# Side-chain chemistry of a nanobody against PrtN

This site on the pyocin activator protein PrtN from Moraxella mixes aromatic rings and aliphatic side chains with glutamines and accessible backbone groups. A binder has to cover the greasy surface while supplying hydrogen-bond partners for the polar atoms that it takes out of water.

Target sequence: MQISTQDYLFLQFGRLVISLDDVCAVYFPQLKRTQITRKAGEQGFPFPCFRLVDSQKAPYFVHVSELAKAFDKARTTVNSDHAKLHA

Starting nanobody (VHH): QVQLQESGGGLVQPGGSLRLSCAASGFPFSLLELRWYRQAPGEEREFVAFIPAIADFTNYADSVKGRFTISRDNGKNTLYLQMNSLKPEDTAVYFCVAIIRVGVYSWGQGTQVTVSS

Co-folded model of the target and the binder:
Amino acid sequence: MQISTQDYLFLQFGRLVISLDDVCAVYFPQLKRTQITRKAGEQGFPFPCFRLVDSQKAPYFVHVSELAKAFDKARTTVNSDHAKLHA
Amino acid sequence: QVQLQESGGGLVQPGGSLRLSCAASGFPFSLLELRWYRQAPGEEREFVAFIPAIADFTNYADSVKGRFTISRDNGKNTLYLQMNSLKPEDTAVYFCVAIIRVGVYSWGQGTQVTVSS
């Protein structure tokens, strides 16, 4: 099947603006909710996270296009690091 | 309906190595988000490792990072977990897990790994 990263991610999540909790449920399963919120607040994800309202309790969201861009970039970075690491 | 079958489990001494395999069928393998989980007796299922379908990064639980390596061979429809420097706390049933879409999970039946002197 020949589809773009963004199209695949839309099929995965069913939304163009995706809750960060859903993104992490699939792609960062090692992170607990408190870690997710802290990492988002520190801008520690490889994609921009945003809130729809100006509140510290508001959930974070990710545009599917930014998620796709980050995954394509992370693939390039991982391939370079993988080539350096020898098991 | 994704069918998942694990193999490669067994008894191994501390410091030893095992390689687990998970054969998948019933869905285009290259589209599957694939994980390993494990469950020790009396404990909840614990995330071990993840390899995405569309990005070439991997994620690991802190407890296995540096010792375990997840990989996939899309030509053989097979997911792998290379487990090195095994410790008694790695003793568990290991499950292959496929995610078709968020909220839609398929689990294998599991393969037993026992690390004991």
């Amino acid at each position: 099947m020949q589809i773009s990263t963004q199209d695949y991610l839309f099929l995965q999540f069913g939304r163009l603006v995706i809750s960060l909790d859903d993104v992490c449920a699939v792609y960062f399963p090692q992170l607990k909710r408190t870690q997710i919120t802290r990492k988002a607040g520190e801008q520690g994800f490889p994609f921009p996270c945003f809130r729809l309202v100006d509140s510290q309790k508001a959930p974070y969201f990710v545009h599917v296009s930014e998620l796709a861009k980050a995954f394509d970039k992370a693939r390039t970075t991982v391939n370079s690091d993988h080539a350096k690491l020898h098991a | 309906q994704v069918q998942l079958q694990e193999s490669g489990g067994g008894l191994v001494q501390p410091g030893g190595s095992l390689r687990l395999s998970c054969a998948a069928s019933g869905f285009p393998f290259s589209l599957l988000e694939l994980r390993w989980y494990r469950q020790a007796p009396g404990e909840e299922r614990e995330f071990v490792a993840f390899i995405p379908a569309i990005a070439d990064f991997t994620n690991y639980a802190d407890s296995v990072k540096g010792r375990f390596t997840i990989s996939r061979d899309n030509g053989k429809n097979t997911l792998y977990l290379q487990m090195n420097s095994l410790k008694p706390e790695d003793t568990a049933v290991y499950f292959c897990v496929a995610i078709i879409r968020v909220g839609v999970y398929s689990w294998g039946q599991g393969t037993q790994v026992t690390v004991s002197s």

The structures and effects described here come from a structural model, so they are plausible predictions that no experiment has checked. Residues are numbered sequentially along each chain, with no antibody numbering scheme.

In the starting design, CDR1 reaches target Y8 and the stretch from A25 to P29. CDR2 shares that surface and extends to target F71 and R75, while CDR3 meets target Q12, F13 and V26. Each mutant is compared with its parent, the best design so far.

## E33V/I54F

Binder E33 in CDR1 packs against and hydrogen-bonds to target Y8 and Y27, and I54 in CDR2 touches target Y8 and L9. Predicted affinity is about unchanged, and the parent stays. V33 contacts target V26, F54 lies against target T5 and Y8, and the glutamate's hydrogen bonds are gone. A gain from the ring may offset that loss, but the two effects cannot be separated.

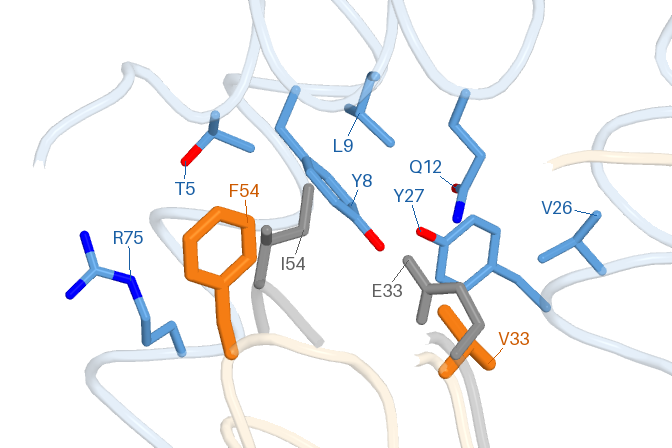
E33V/I54F, with old side chains in gray, new ones in orange and target residues, including T5, Y8, V26 and Y27, in blue. Each close-up shows one of several predicted models, with close polar atoms joined by dashes; a bond that most other predictions lack is treated as absent in the text.

## I100W

I100 in CDR3 only grazes target Q12. Tryptophan here is predicted to destabilize the complex and is dropped. The mutant has no reliable pose, so contacts cannot explain the result; the bulky indole may disturb the loop.

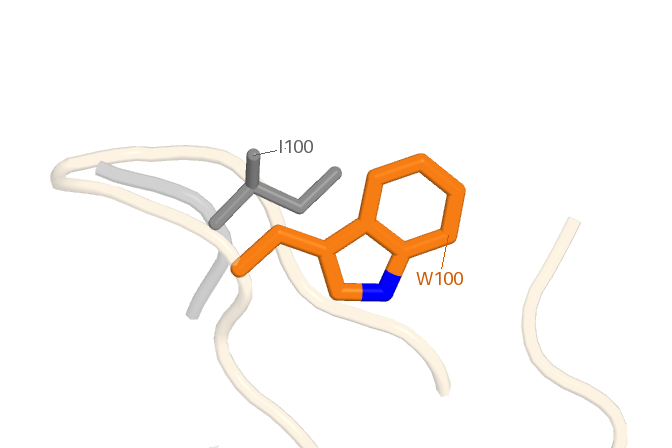
I100W, with no target residue near enough to be drawn.

## R35N/F50W

R35 in CDR1 hydrogen-bonds to the backbone of target A25 and V26 and touches P29. F50 in CDR2 covers target V26, Y27 and P29. Predicted affinity falls, and neither substitution is kept. The binding mode becomes uncertain. Asparagine is probably too short to reach the same backbone, and tryptophan may crowd the site.

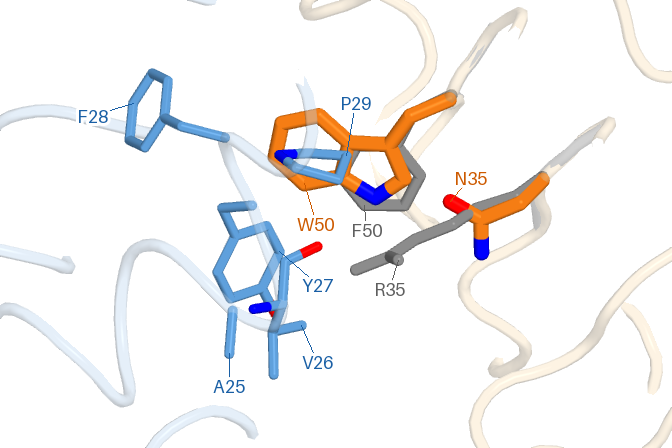
R35N/F50W laid onto the parent's pose, beside target A25 through P29.

## D56A

D56 in CDR2 rests against target R75. Trimming it to alanine is predicted to be harmless, though it brings no gain and is not adopted. A56 hardly reaches the arginine, which suggests that the acidic side chain contributes little in this parent.

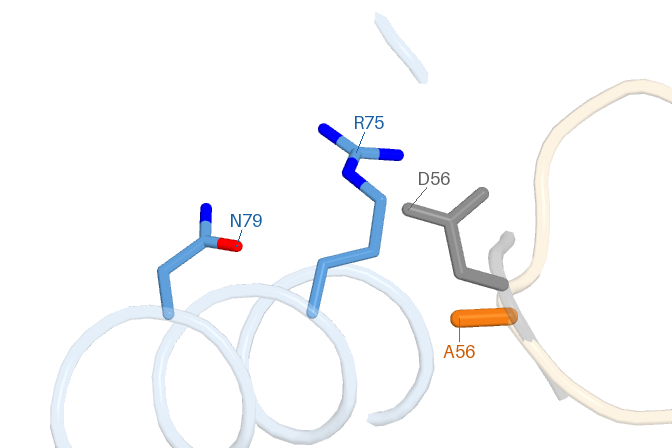
D56A with target R75 and N79.

## F50L/R101Y

Binder F50 sits on target V26, Y27 and P29, while R101 in CDR3 leans on target Q12. The modelled interaction gets weaker, so the parent is retained. With no dependable structure for the mutant, the loss cannot be traced to either position.

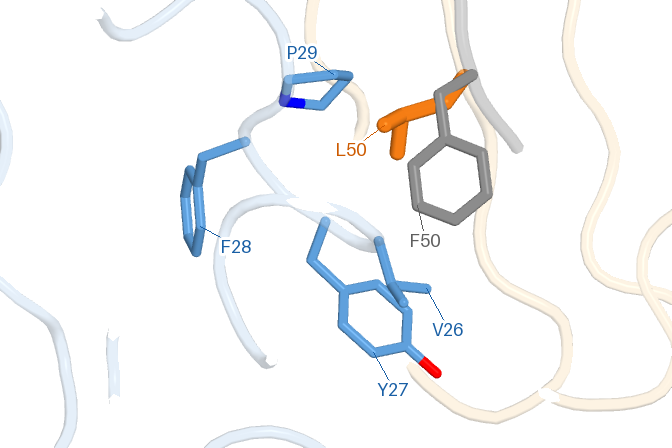
F50L with target V26, Y27, F28 and P29.

## V102L

V102 in CDR3 hydrogen-bonds through its backbone to target Q12 and touches F13 and V26. Predicted affinity increases, and V102L is carried forward. Leucine preserves those contacts and also reaches target D22; elsewhere, binder N59 gains a hydrogen bond to target Q30. The longer hydrophobic side chain probably fills the space beside F13 and V26 more fully without displacing the backbone.

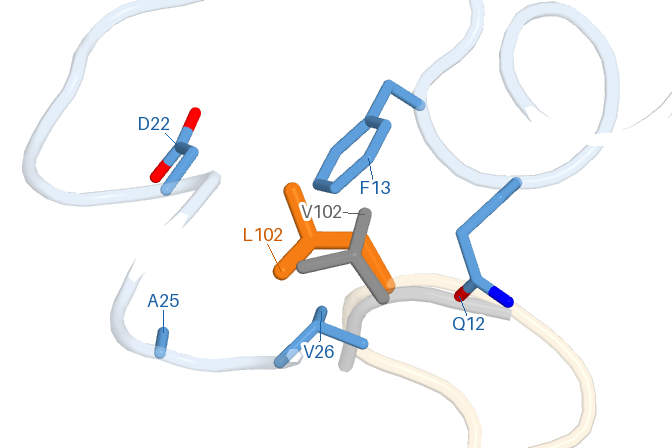
V102L among target Q12, F13, D22, A25 and V26.

## I99M

I99 in CDR3 makes only glancing contact with target Q12. Methionine is predicted to be harmful, and isoleucine stays. M99 does pack against target V26, so the contacts alone do not account for the loss. A flexible chain may support the loop less well than a β-branched one.

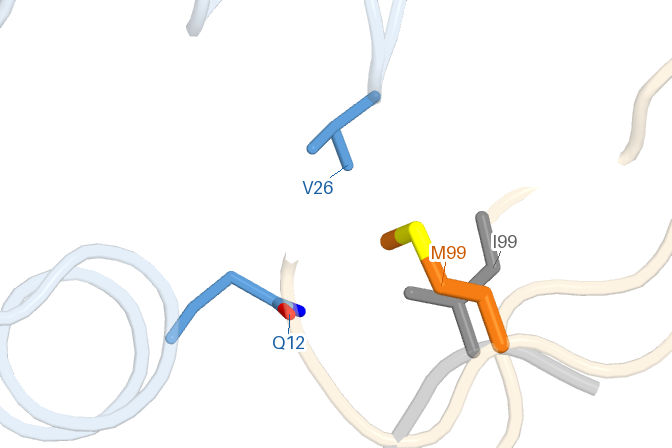
I99M with target Q12 and V26.

## F50M/I54Y

In this parent, binder F50 contacts target V26, Y27 and P29, and binder I54 contacts target M1, Y8 and F71. Predicted affinity rises sharply, and both substitutions join V102L in the new parent.

M50 keeps target Y27 and P29 but gives up V26. Y54 settles against target T5 and Y8, and binder D56 picks up packing against target R75. A ring at position 54 may suit the surface around Y8, while methionine may adapt more easily to the Y27 and P29 patch. This mutant does not show how the gain divides between them.

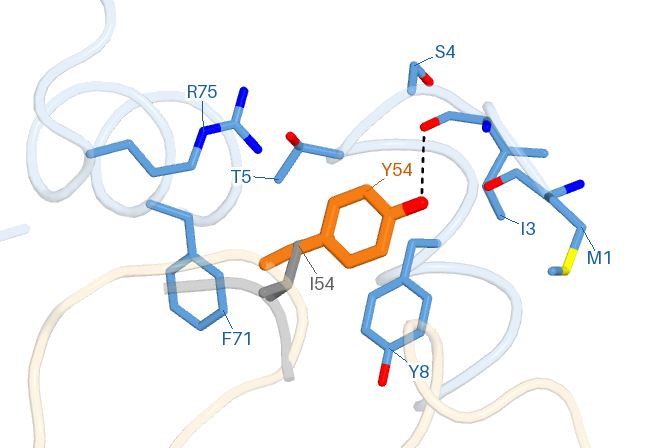
I54Y with target residues including M1, T5, Y8 and F71.

## L102N

Binder L102 touches target F13, D22 and V26, with its backbone bonded to Q12. Asparagine is predicted to destabilize the complex severely, and leucine is retained. N102 still meets F13 and V26 and pairs with the Q12 backbone, but it loses the D22 contact and part of the hydrogen bonding to Q12. Since the two side chains are similar in size, the likely cost is burying a polar amide against nonpolar surface.

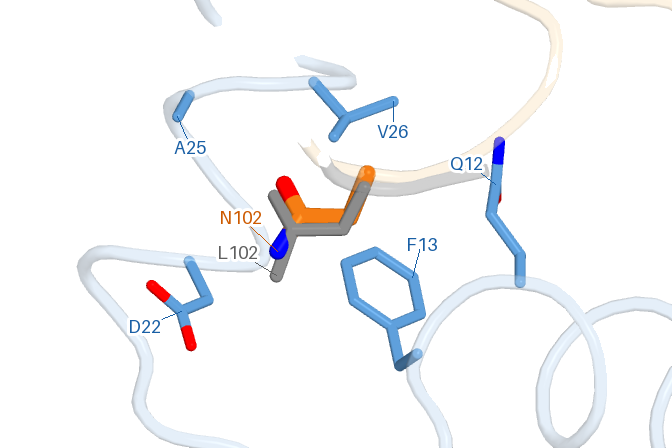
L102N among target Q12, F13, D22, A25 and V26.

## Y54H

Binder Y54 lies against target T5 and Y8. With histidine, predicted affinity decreases, and the parent stands. H54 keeps Y8 but loses T5, so the smaller, more polar ring probably covers this patch less well.

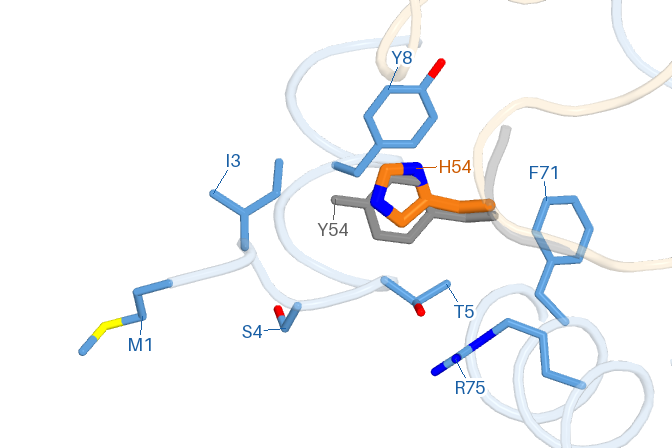
Y54H with target residues including I3, T5 and Y8.

## D56Q/F57L

Binder D56 now pairs backbone to backbone with target A74, touches R75 and hydrogen-bonds to the T76 backbone. Its CDR2 neighbor F57 spans target Y27 and F71. The modelled interaction gets much weaker, and the pair is discarded. Q56 merely brushes target V78, and L57 shifts to target F28. This part of the loop appears to lose its seating, though either substitution could be responsible.

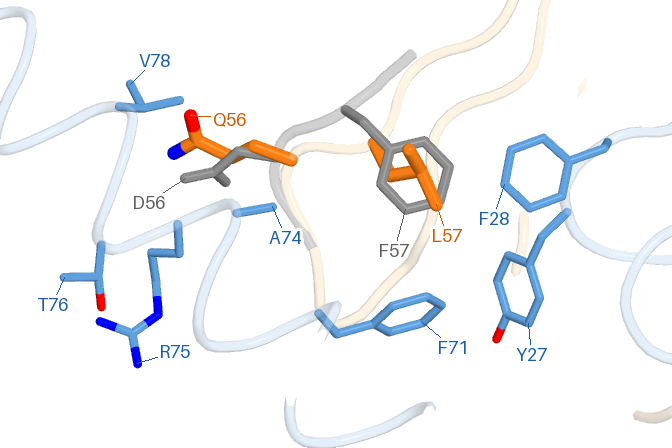
D56Q/F57L with target residues including Y27, F28, F71, R75 and V78.

## A53L

A53 in CDR2 touches target Y8. Predicted affinity falls with leucine, so alanine remains. L53 also touches Y8, but binder L31 loses its packing there, binder R35 leaves target P29, and binder F57 trades target Y27 for F28. The added bulk seems to push the rest of the interface out of position.

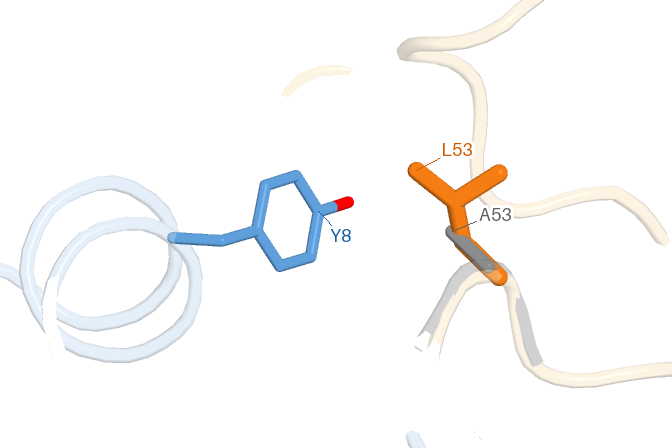
A53L beside target Y8.

## Y54T/N59I

Binder Y54 covers target T5 and Y8. N59 in CDR2 hydrogen-bonds to the backbone of target Y27 and to Q30, against which it also rests. The pair is predicted to be very harmful and is not kept. No trustworthy pose emerges. Threonine lacks the ring and isoleucine cannot form side-chain hydrogen bonds, so both may contribute.

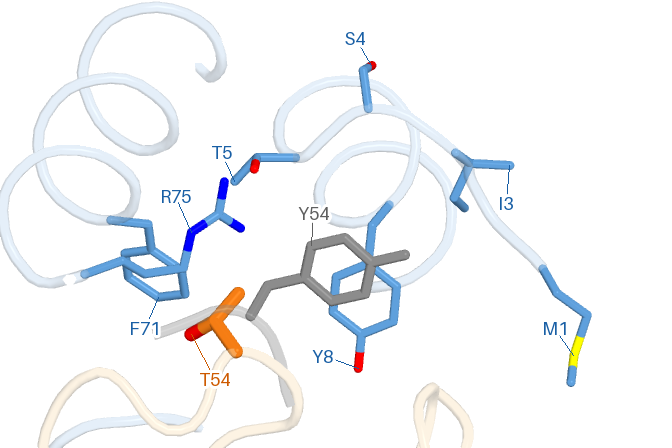
Y54T laid onto the parent's pose, near target T5, Y8 and F71.

## L31M/Y54F

L31 in CDR1 touches target Y8 and bonds to it through the backbone, while binder Y54 contacts target T5 and Y8. Predicted affinity holds about level, and the parent is unchanged. M31 reproduces the leucine's contacts, and F54 keeps T5 and Y8 while adding target I3. Unless the substitutions offset each other, the ring at position 54 matters more than its hydroxyl.

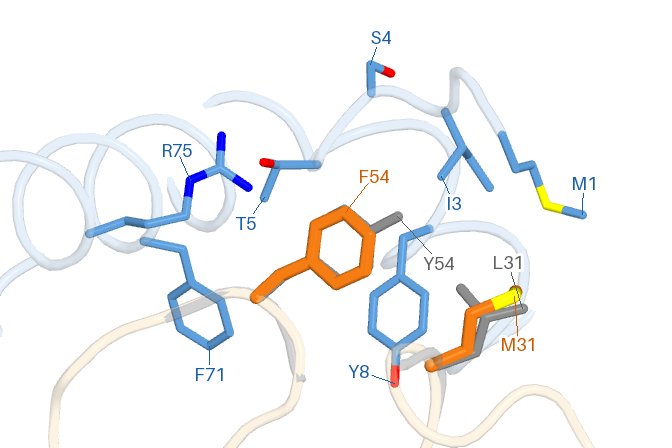
L31M/Y54F with target residues including M1, I3, T5 and Y8.

## D56L

Binder D56 engages the backbone of target A74 and T76 and lies against R75. Leucine is predicted to be harmless but no improvement, so aspartate stays. L56 loses the hydrogen bonds and packs against target R75 and V78, perhaps compensating with nonpolar contact. This tolerance casts suspicion on F57L in the D56Q/F57L mutant, although glutamine could behave differently from leucine.

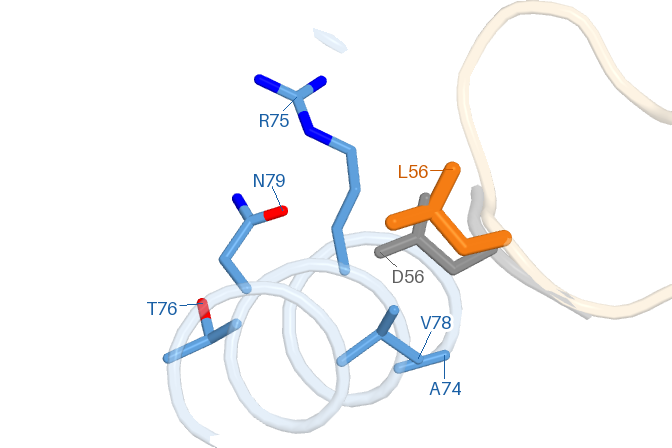
D56L with target A74, R75, T76, V78 and N79.

## Y54H/R101I

Binder Y54 rests on target T5 and Y8, and binder R101 on target Q12. Predicted affinity decreases steeply, and the mutant is set aside. Its placement on the target is uncertain. Because Y54H alone costs less, R101I probably adds to the damage, perhaps because a short, branched hydrophobe is a poor neighbor for the glutamine.

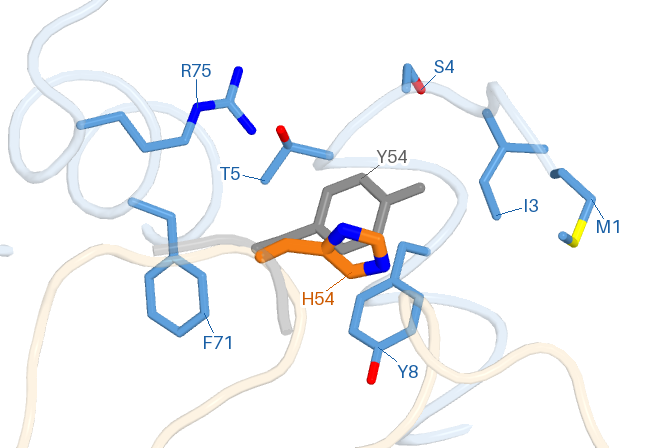
Y54H laid onto the parent's pose, near target I3, T5 and Y8.

## D56R

Binder D56 sits against target R75, hydrogen-bonded to the backbone on either side of it. Arginine is predicted to destabilize the complex greatly and is rejected. There is no reliable structure to inspect. Since alanine and leucine are each tolerated in their parents, losing the negative charge is an unlikely cause; repulsion from R75 or the length of the new side chain fits better.

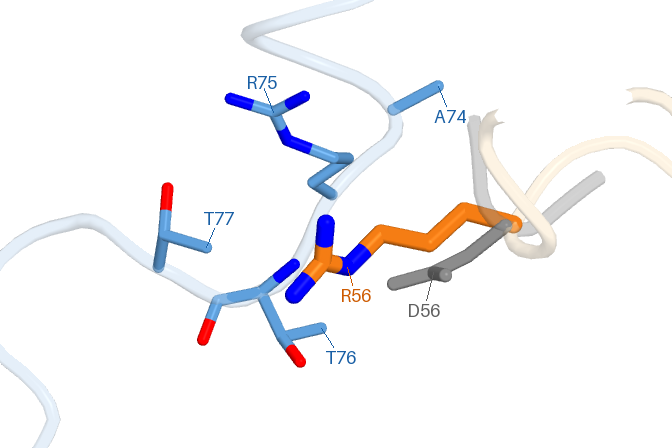
D56R laid onto the parent's pose, beside target A74, R75, T76 and T77.

## Y54T/R101Y

Binder Y54 meets target T5 and Y8, while binder R101 meets target Q12. The modelled interaction becomes far weaker, and the parent is kept. The mutant's contacts cannot be assigned with confidence. Each substitution also appears in another unfavorable pair, which makes both suspect, but neither is tested alone.

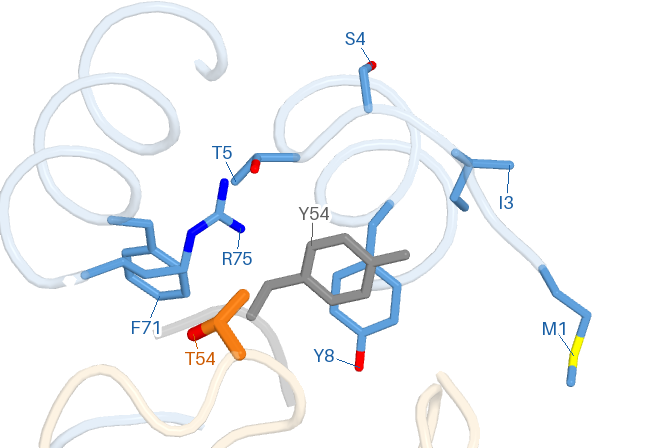
Y54T laid onto the parent's pose, with target residues including T5, Y8 and R75.

## F50M/I54Y/V102L

The best design overall carries F50M/I54Y/V102L. Its predicted affinity is far higher than that of the starting nanobody, and its interface is modelled with moderate confidence.

Final sequence: QVQLQESGGGLVQPGGSLRLSCAASGFPFSLLELRWYRQAPGEEREFVAMIPAYADFTNYADSVKGRFTISRDNGKNTLYLQMNSLKPEDTAVYFCVAIIRLGVYSWGQGTQVTVSS

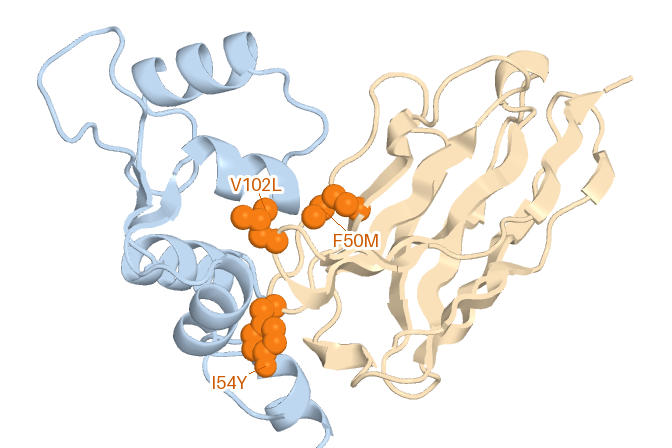
The whole final complex, with the target in pale blue, the binder in pale orange and the side chains of M50, Y54 and L102 as orange spheres.

## What this target wants from a binder

The predictions favor well-fitted side chains on two largely nonpolar patches. Target T5 and Y8 prefer a six-membered aromatic ring at binder position 54: tyrosine, or probably phenylalanine, over histidine. Target F13 and V26 prefer leucine at binder position 102 over valine, and strongly over asparagine, with the binder backbone bonded to target Q12. Methionine at binder position 50 suits target Y27 and P29 when paired with Y54, though its own contribution is unknown.

Around these patches, the favored design keeps binder E33 bonded to target Y8 and Y27, binder R35 to the backbone of target A25 and V26, and binder N59 to target Y27 and Q30. It also keeps binder F57 on target Y27 and F71, and binder R101 on target Q12. These positions change only in double mutants, so the case for each is indirect, and it is weakest for E33.

Binder position 56 accepts aspartate, alanine or leucine, but the predictions argue strongly against arginine there, next to target R75. They also favor keeping binder A53 small and leaving I99 and I100 in place, even though those isoleucines make little contact with the target.